A nanobody against a DUF5615 domain-containing protein

A tryptophan in a loop near the N-terminus was the most distinctive residue of the site on the target, a DUF5615 domain-containing protein from Actinomycetes. The binder was a 119-residue nanobody, numbered sequentially along its chain rather than by an antibody scheme. All structures and effects on binding described here were a model's predictions, plausible but never measured.

Target sequence: MRCRFWPPRKLLIDECLSARLCGLLAEIGHDAVHVGDLGLLGKPDADVMAAAKEDERVVISADTDFGELLAKSGAALPSVVLLRRPGKTPEEQAAVLKATQ

Starting design: EVQLVESGGGLVQPGGSLRLSCAASGRTDSIYQMGWFRQAPGQEREFVALIYWRGSSTDYSDSAKGRFTISRDNAKNTVYLQMNSLKPEDTGVYFCAARGVDYLLSDYWGQGTQVTVSS

This is the structural model for those sequences.
């Protein structure tokens, strides 16, 4: 099959969400890593944002502190998807992130 | 919502060059990645190039490497595809695409611009 698709989306899954989400997202074509995989557990949100920017990943989080950081810092930060009313299971969260086109 | 409008297509001789433009409008602050795809008659749409909107990384298909260059002007919300050493096999409709975060993870497509490489 010829290479006709976008390269996989690159995502960084924040501490508040399960690492199991990475495997579920890989099943639907995303390249997801968890902050635990990068040694970032317990680190400030600014460190997570810097890693995401360096690695060109979209941050996926349910933590409202990311929203406050984005509001104060502007366009210099990586893109963030905030799951404001996430489902309780990784499967529900992955389904929401399966977003149509 | 994001709207994408391509321009710069046309008829060019083999070995020639064209520069395509894609202007983004609407909620452009949500865009994190833009790219180009193409579709020849009777063929499936295929990836050509992408650029990360908030970084400097680019990626190219094997057929584009060495001949095509993707670039951006964030102030104009515009991405470009410089196509050099064009071949008849490059003929097709070229589509601009964007990935955004305005509705979780979203994809947007332009309507396309025709590129014809022929004597």

In the starting design, binder Gln33, Phe37, Leu50, Ala97 and Arg99 surrounded that tryptophan, target Trp6. CDR2 lay against the target loops bearing Glu56 and Leu77, while CDR3 reached across target Arg9 and Val81 to a helix near the C-terminus. Every substitution was made in the binder, on the running best of the time.

(1) Ser106 to Tyr and Asp107 to Asn, both in CDR3, were assessed together, and the mutant was predicted to bind far more weakly than the starting design. Ser106 had only grazed target Arg9, whereas Asp107 had formed a salt bridge with it. The mutant could not be placed reliably on the target. Loss of the acidic partner for Arg9 was a plausible cause, although the bulky tyrosine may also have interfered.

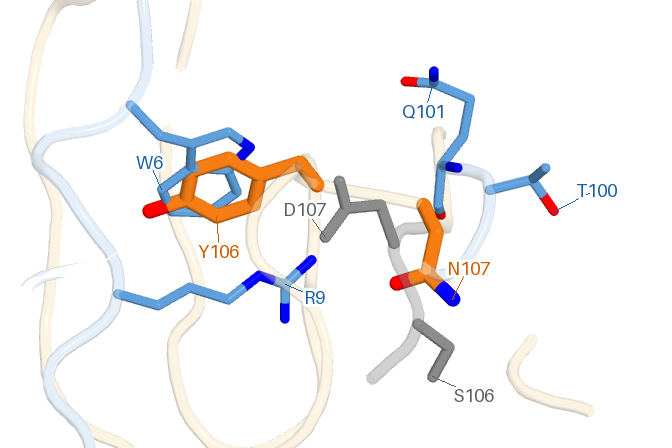
Asp107 to Asn and Ser106 to Tyr, overlaid on the earlier design's pose near target Trp6 and Arg9, with old side chains gray, new ones orange and target residues blue. Each close-up shows one of several predicted models, with close polar atoms joined by dashes; the text follows the consensus of the predictions, so the two can differ.

(2) Gln33 to Lys in CDR1, with Leu104 to Gly in CDR3, greatly weakened predicted affinity. Gln33 had rested against target Trp6 and Leu104 against Val96 of the target helix, and no dependable binding mode emerged without them. Glycine removed a hydrophobic contact and probably loosened the loop, while lysine brought positive charge towards an already basic stretch of the target.

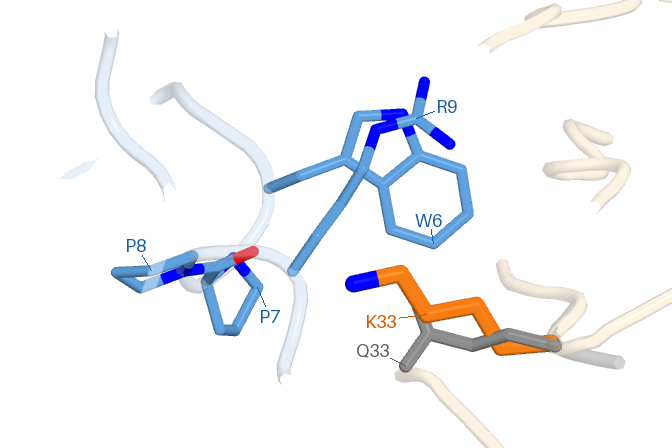
Gln33 to Lys, overlaid on the earlier design's pose beside target Trp6, Pro7 and Arg9.

(3) For the CDR3 mutant combining Ala97 to Met, Arg99 to Met and Ser106 to Tyr, binding was expected to be much weaker than that of the running best. Ala97 had touched target Trp6, and Arg99 had lain against Trp6 and Arg9 while hydrogen-bonding to the Pro7 backbone. The mutant's position was uncertain. Methionine at 99 removed a repulsion with target Arg9 but could not make that hydrogen bond, and methionine at 97 may have crowded Trp6.

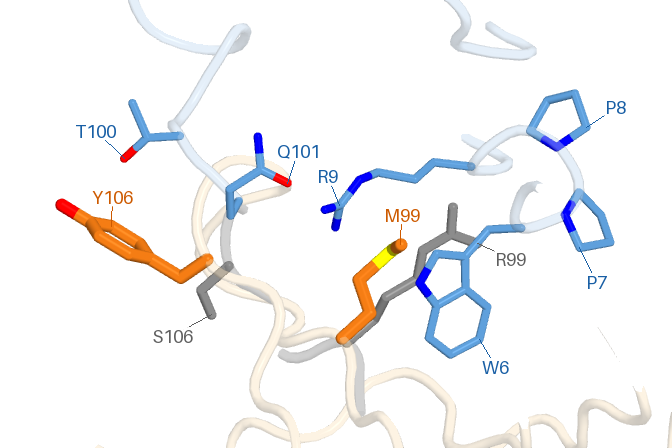
Arg99 to Met and Ser106 to Tyr, overlaid on the earlier design's pose near target Trp6, Pro7 and Arg9.

(4) With Ser57 to Gly in CDR2 and Tyr108 to His in CDR3, the binder fell far short of the running best in the prediction. Ser57 had donated a hydrogen bond to target Glu56, and Tyr108 had merely brushed target Gln101. The model found no convincing complex. Glycine lacked the hydroxyl for that bond, but these modest contacts did not readily explain so large a loss.

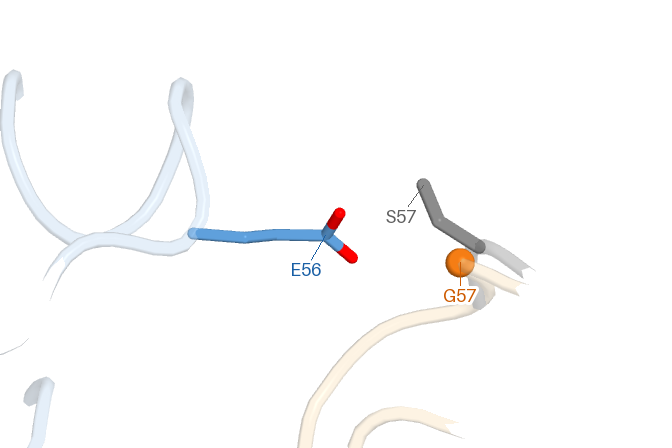
Ser57 to Gly, overlaid on the earlier design's pose beside target Glu56.

(5) Arg54 to Tyr in CDR2, with Leu104 to Val, lowered the computed affinity. Arg54 had hydrogen-bonded to target Ser79 and the backbone of Ala75 and Leu77, whereas tyrosine only leaned on Ala75. The shorter Val104 scarcely reached target Val81 and Val96. New contacts, including a salt bridge from binder Glu46 to target Arg2, apparently did not compensate, and the starting design remained the running best.

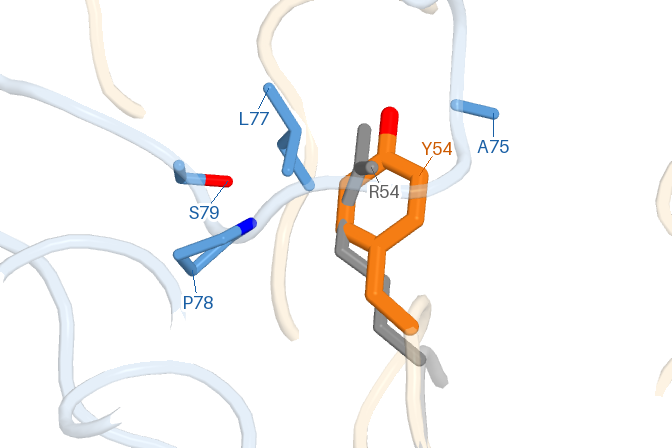
Arg54 to Tyr beside target Ala75, Leu77, Pro78 and Ser79.

(6) For Tyr52 to Ile with Ser57 to Thr, both in CDR2, the expectation was far weaker binding. Both original residues had engaged target Glu56, the tyrosine by packing and the serine by a hydrogen bond. No trustworthy arrangement was obtained for the mutant. Since threonine retained a hydroxyl, the missing ring or the awkward fit of two β-branched side chains seemed the likelier explanation.

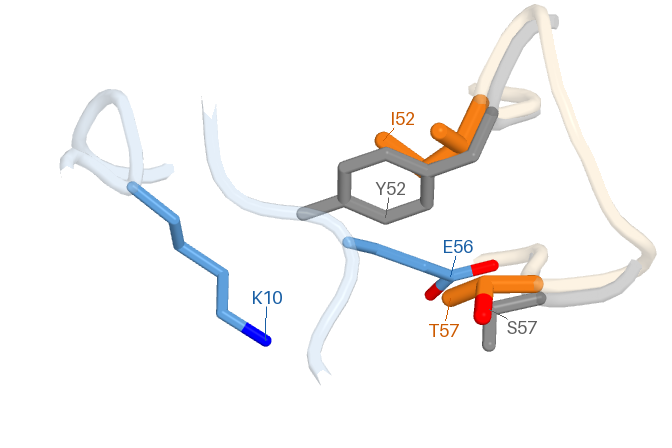
Tyr52 to Ile and Ser57 to Thr, overlaid on the earlier design's pose near target Lys10 and Glu56.

(7) Gly55 to Glu in CDR2 was assessed with Ala97 to Asn and Asp107 to Thr, and the modelled binder greatly underperformed the running best. Its placement was unresolved. Gly55 had lain at the edge of target Glu56, where a second carboxylate would presumably be repelled. The mutant also put a larger, polar residue beside target Trp6 and gave up the acid paired with Arg9, so no single cause could be assigned.

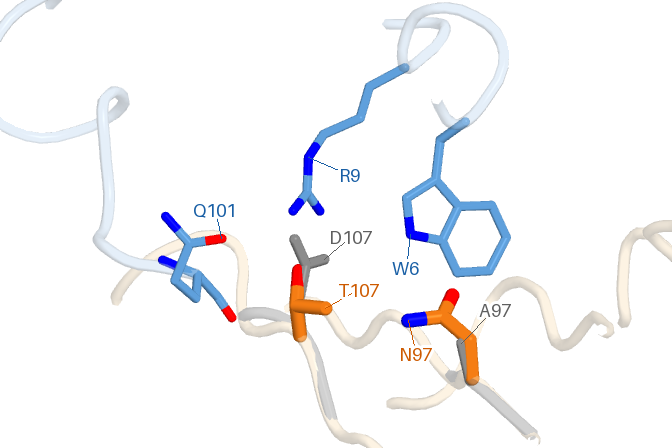
Asp107 to Thr and Ala97 to Asn, overlaid on the earlier design's pose near target Trp6 and Arg9.

(8) Tyr32 to His in CDR1, with Val101 to Thr in CDR3, improved predicted affinity. Tyr32 had hydrogen-bonded to target Arg9 and touched Val58, while the smaller histidine packed against both. Thr101 kept the valine's contact with target Val81 and exchanged Ser79 for Val58. The pair may have fitted more closely around Val58, though their contributions could not be separated. This mutant became the running best.

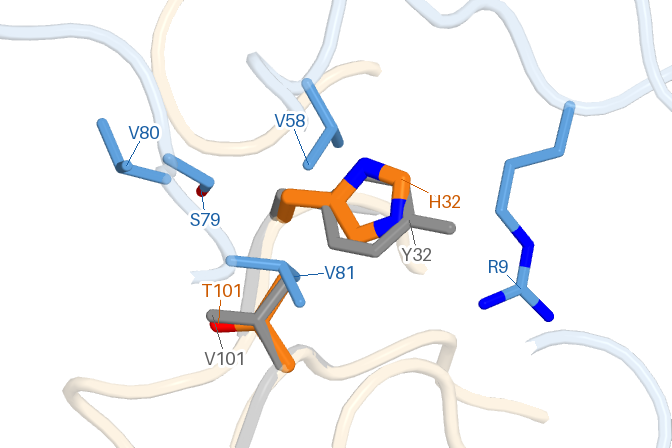
Val101 to Thr and Tyr32 to His among target Arg9, Val58, Ser79 and Val81.

(9) For the CDR3 substitutions Arg99 to Trp, Gly100 to Ser and Leu104 to Ile, binding was expected to be stronger than that of the running best. Arg99 had held a positive charge close to target Arg9. Tryptophan removed that repulsion and, although it gave up the bond to the Pro7 backbone, spread across target Trp6, Arg9, Leu11, His30 and Val58, which probably accounted for much of the gain. Ser100 made no lasting contact, and Ile104 kept target Val81 while trading Val96 for Thr100. Binder His32 left Arg9 and formed hydrogen bonds to target Ser79 and the Glu56 backbone. All three substitutions were carried forward.

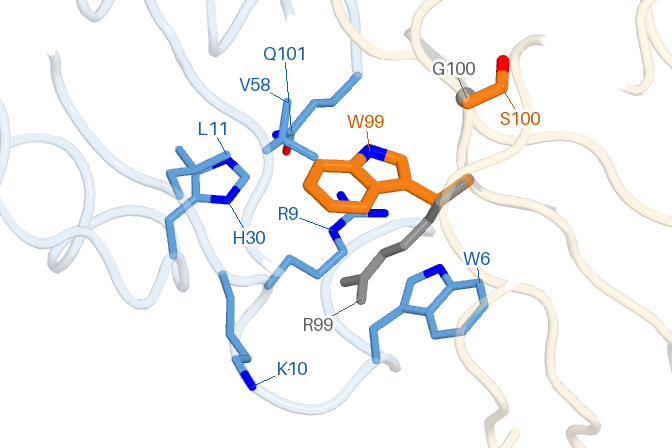
Arg99 to Trp and Gly100 to Ser near target Trp6, Arg9, Leu11, His30 and Val58.

(10) With Gly55 to Ser and Ile104 to Leu, the binder was predicted to outperform the running best. Ser55 made a hydrogen bond to target Glu56, which glycine had hardly contacted, while binder Ser57 lost its own. The restored leucine added target Leu83 to the contacts with Val81 and Thr100, suggesting a better reach into this hydrophobic patch. Binder Trp99 and the Leu105 backbone also gained hydrogen bonds to target Gln101. The mutant became the running best.

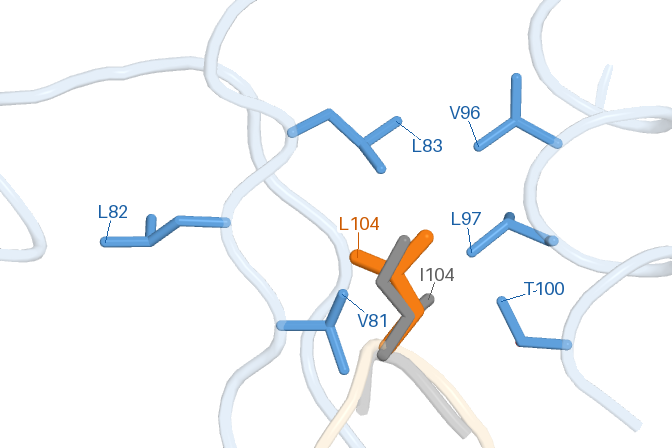
Ile104 to Leu among target Val81, Leu83, Val96 and Thr100.

(11) Gln33 to Lys with Trp99 to Arg sharply reduced predicted affinity. Both replaced residues had packed on target Trp6, and the mutant had no well-defined binding mode. The substitutions removed the broad indole surface and introduced two positive charges near target Arg9, either of which could have disrupted the interface.

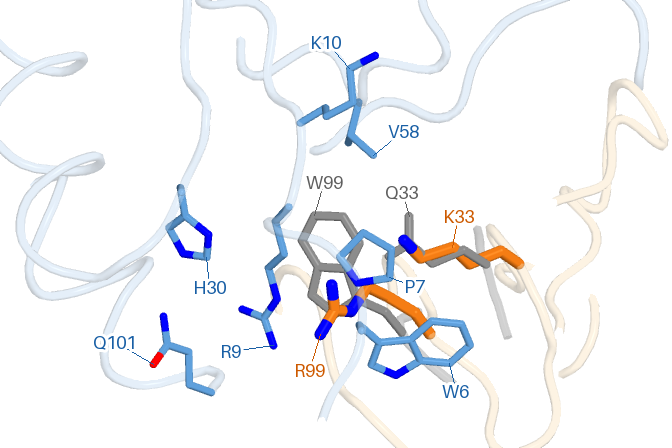
Trp99 to Arg and Gln33 to Lys near target Trp6, Arg9, His30 and Val58.

(12) For His32 to Tyr with Trp99 to Arg, which restored two starting residues, much weaker binding was expected. Tyr32 returned to target Arg9, abandoning the histidine's hydrogen bonds to Ser79 and the Glu56 backbone. Arg99 regained the Pro7 backbone but lost target Leu11, His30, Val58 and Gln101, and again sat close to the like charge of Arg9. The result supported the joint importance of His32 and Trp99 without ranking them.

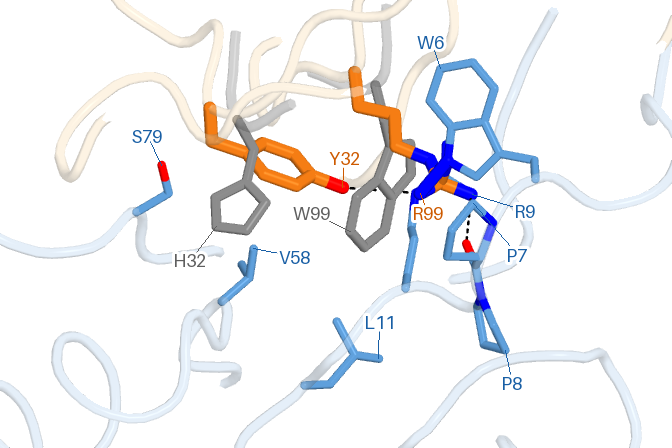
Trp99 to Arg and His32 to Tyr near target Trp6, Pro7, Arg9, Val58 and Ser79.

(13) His32 to Asn, Gln33 to Glu and Leu105 to Ile were assessed together, and the modelled binder was far inferior to the running best. CDR3 Leu105 had packed on target Val81, Leu97 and Gln101, with its backbone bonded to Thr100 and Gln101. The mutant could not be positioned with confidence. Isoleucine's branching may have disturbed this arrangement, while asparagine lacked the ring that had lain on target Val58 and glutamate placed a charge against Trp6.

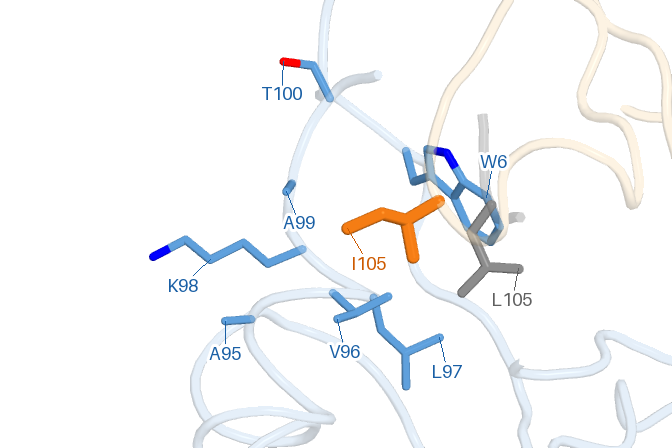
Leu105 to Ile near target Val96, Leu97 and Thr100.

(14) Arg54 to Tyr, this time with Ser106 to Gly, greatly weakened the computed affinity. Tyrosine packed on target Leu77 and Ser79 but lost the arginine's hydrogen bonds to the Leu77 and Pro78 backbone. Position 106 made little contact in either form, yet CDR3 shifted: Trp99 lost target Gln101, Leu104 lost Thr100 and Leu105 lost Val81. Added flexibility from the glycine may have contributed.

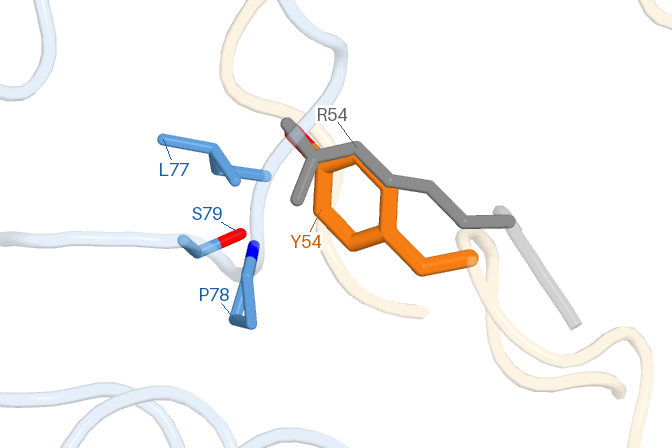
Arg54 to Tyr beside target Leu77, Pro78 and Ser79.

(15) For His32 to Leu, Tyr52 to Asp and Asp107 to Glu, binding was expected to be far weaker than that of the running best. No reliable complex was predicted. Leucine could not reproduce the histidine's side-chain hydrogen bonding, and aspartate put an acid where tyrosine had packed on target Glu56. Glu107 preserved the charge, but its extra length may have misaligned the bonds that Asp107 had made to target Trp6 and Arg9.

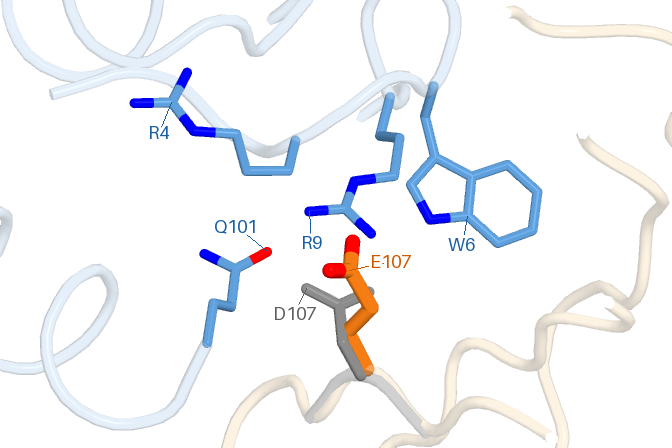
Asp107 to Glu, overlaid on the earlier design's pose near target Arg4, Trp6 and Arg9.

(16) With Gln33 to Asp, Ser57 to Arg and CDR3 Tyr103 to Phe, the binder was predicted to underperform the running best by a wide margin. Arg57 gained a salt bridge with target Glu56 and a hydrogen bond to the Glu54 backbone. However, Asp33 and Phe103 largely lost their predecessors' packing on target Trp6 and Thr100, respectively, and binder Trp99 lost His30 and Gln101. These losses apparently outweighed the new ion pair.

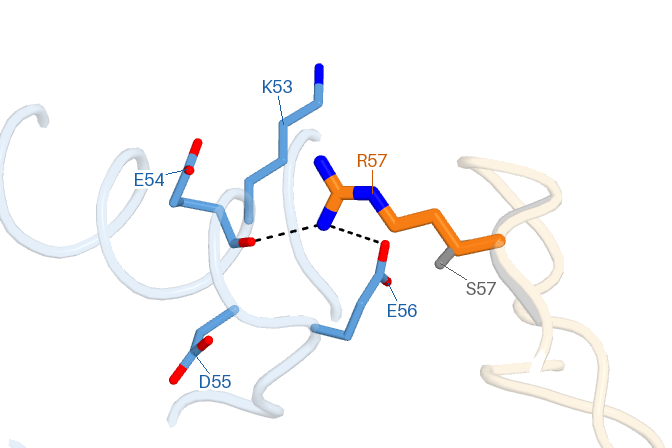
Arg57 replacing Ser57 beside target Glu54, Asp55 and Glu56.

The best design overall was mutant 10, which had a confidently modelled interface and was predicted to bind far better than the starting design. It carried Tyr32 to His, Gly55 to Ser, Arg99 to Trp, Gly100 to Ser and Val101 to Thr.

Final design: EVQLVESGGGLVQPGGSLRLSCAASGRTDSIHQMGWFRQAPGQEREFVALIYWRSSSTDYSDSAKGRFTISRDNAKNTVYLQMNSLKPEDTGVYFCAAWSTDYLLSDYWGQGTQVTVSS

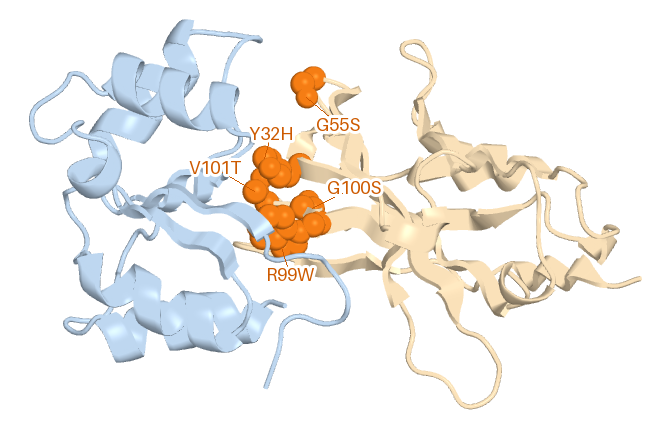
The whole final complex, with the target pale blue, the binder pale orange and side chains that differ from the start as orange spheres.

Because substitutions were always combined, the preferences at individual positions remained inferences. The predictions favored enclosing target Trp6 with neutral Gln33, small Ala97 and hydrophobic Phe37 and Leu50, and covering the adjacent strands with tryptophan at binder position 99. Target Arg9 was best partnered by Asp107. Target Glu56 suited the ring of Tyr52 and neutral hydrogen-bond donors, His32 and Ser55, while binder Arg54 served the backbone of target Leu77 and Pro78. The patch around target Val81 and the helix favored leucines at 104 and 105, flanked by Thr101 and Tyr103.

The predictions argued against a charge at binder position 33, a return to arginine at 99, acids facing target Glu56, tyrosine at 54, shorter side chains at 104 and replacement of Asp107.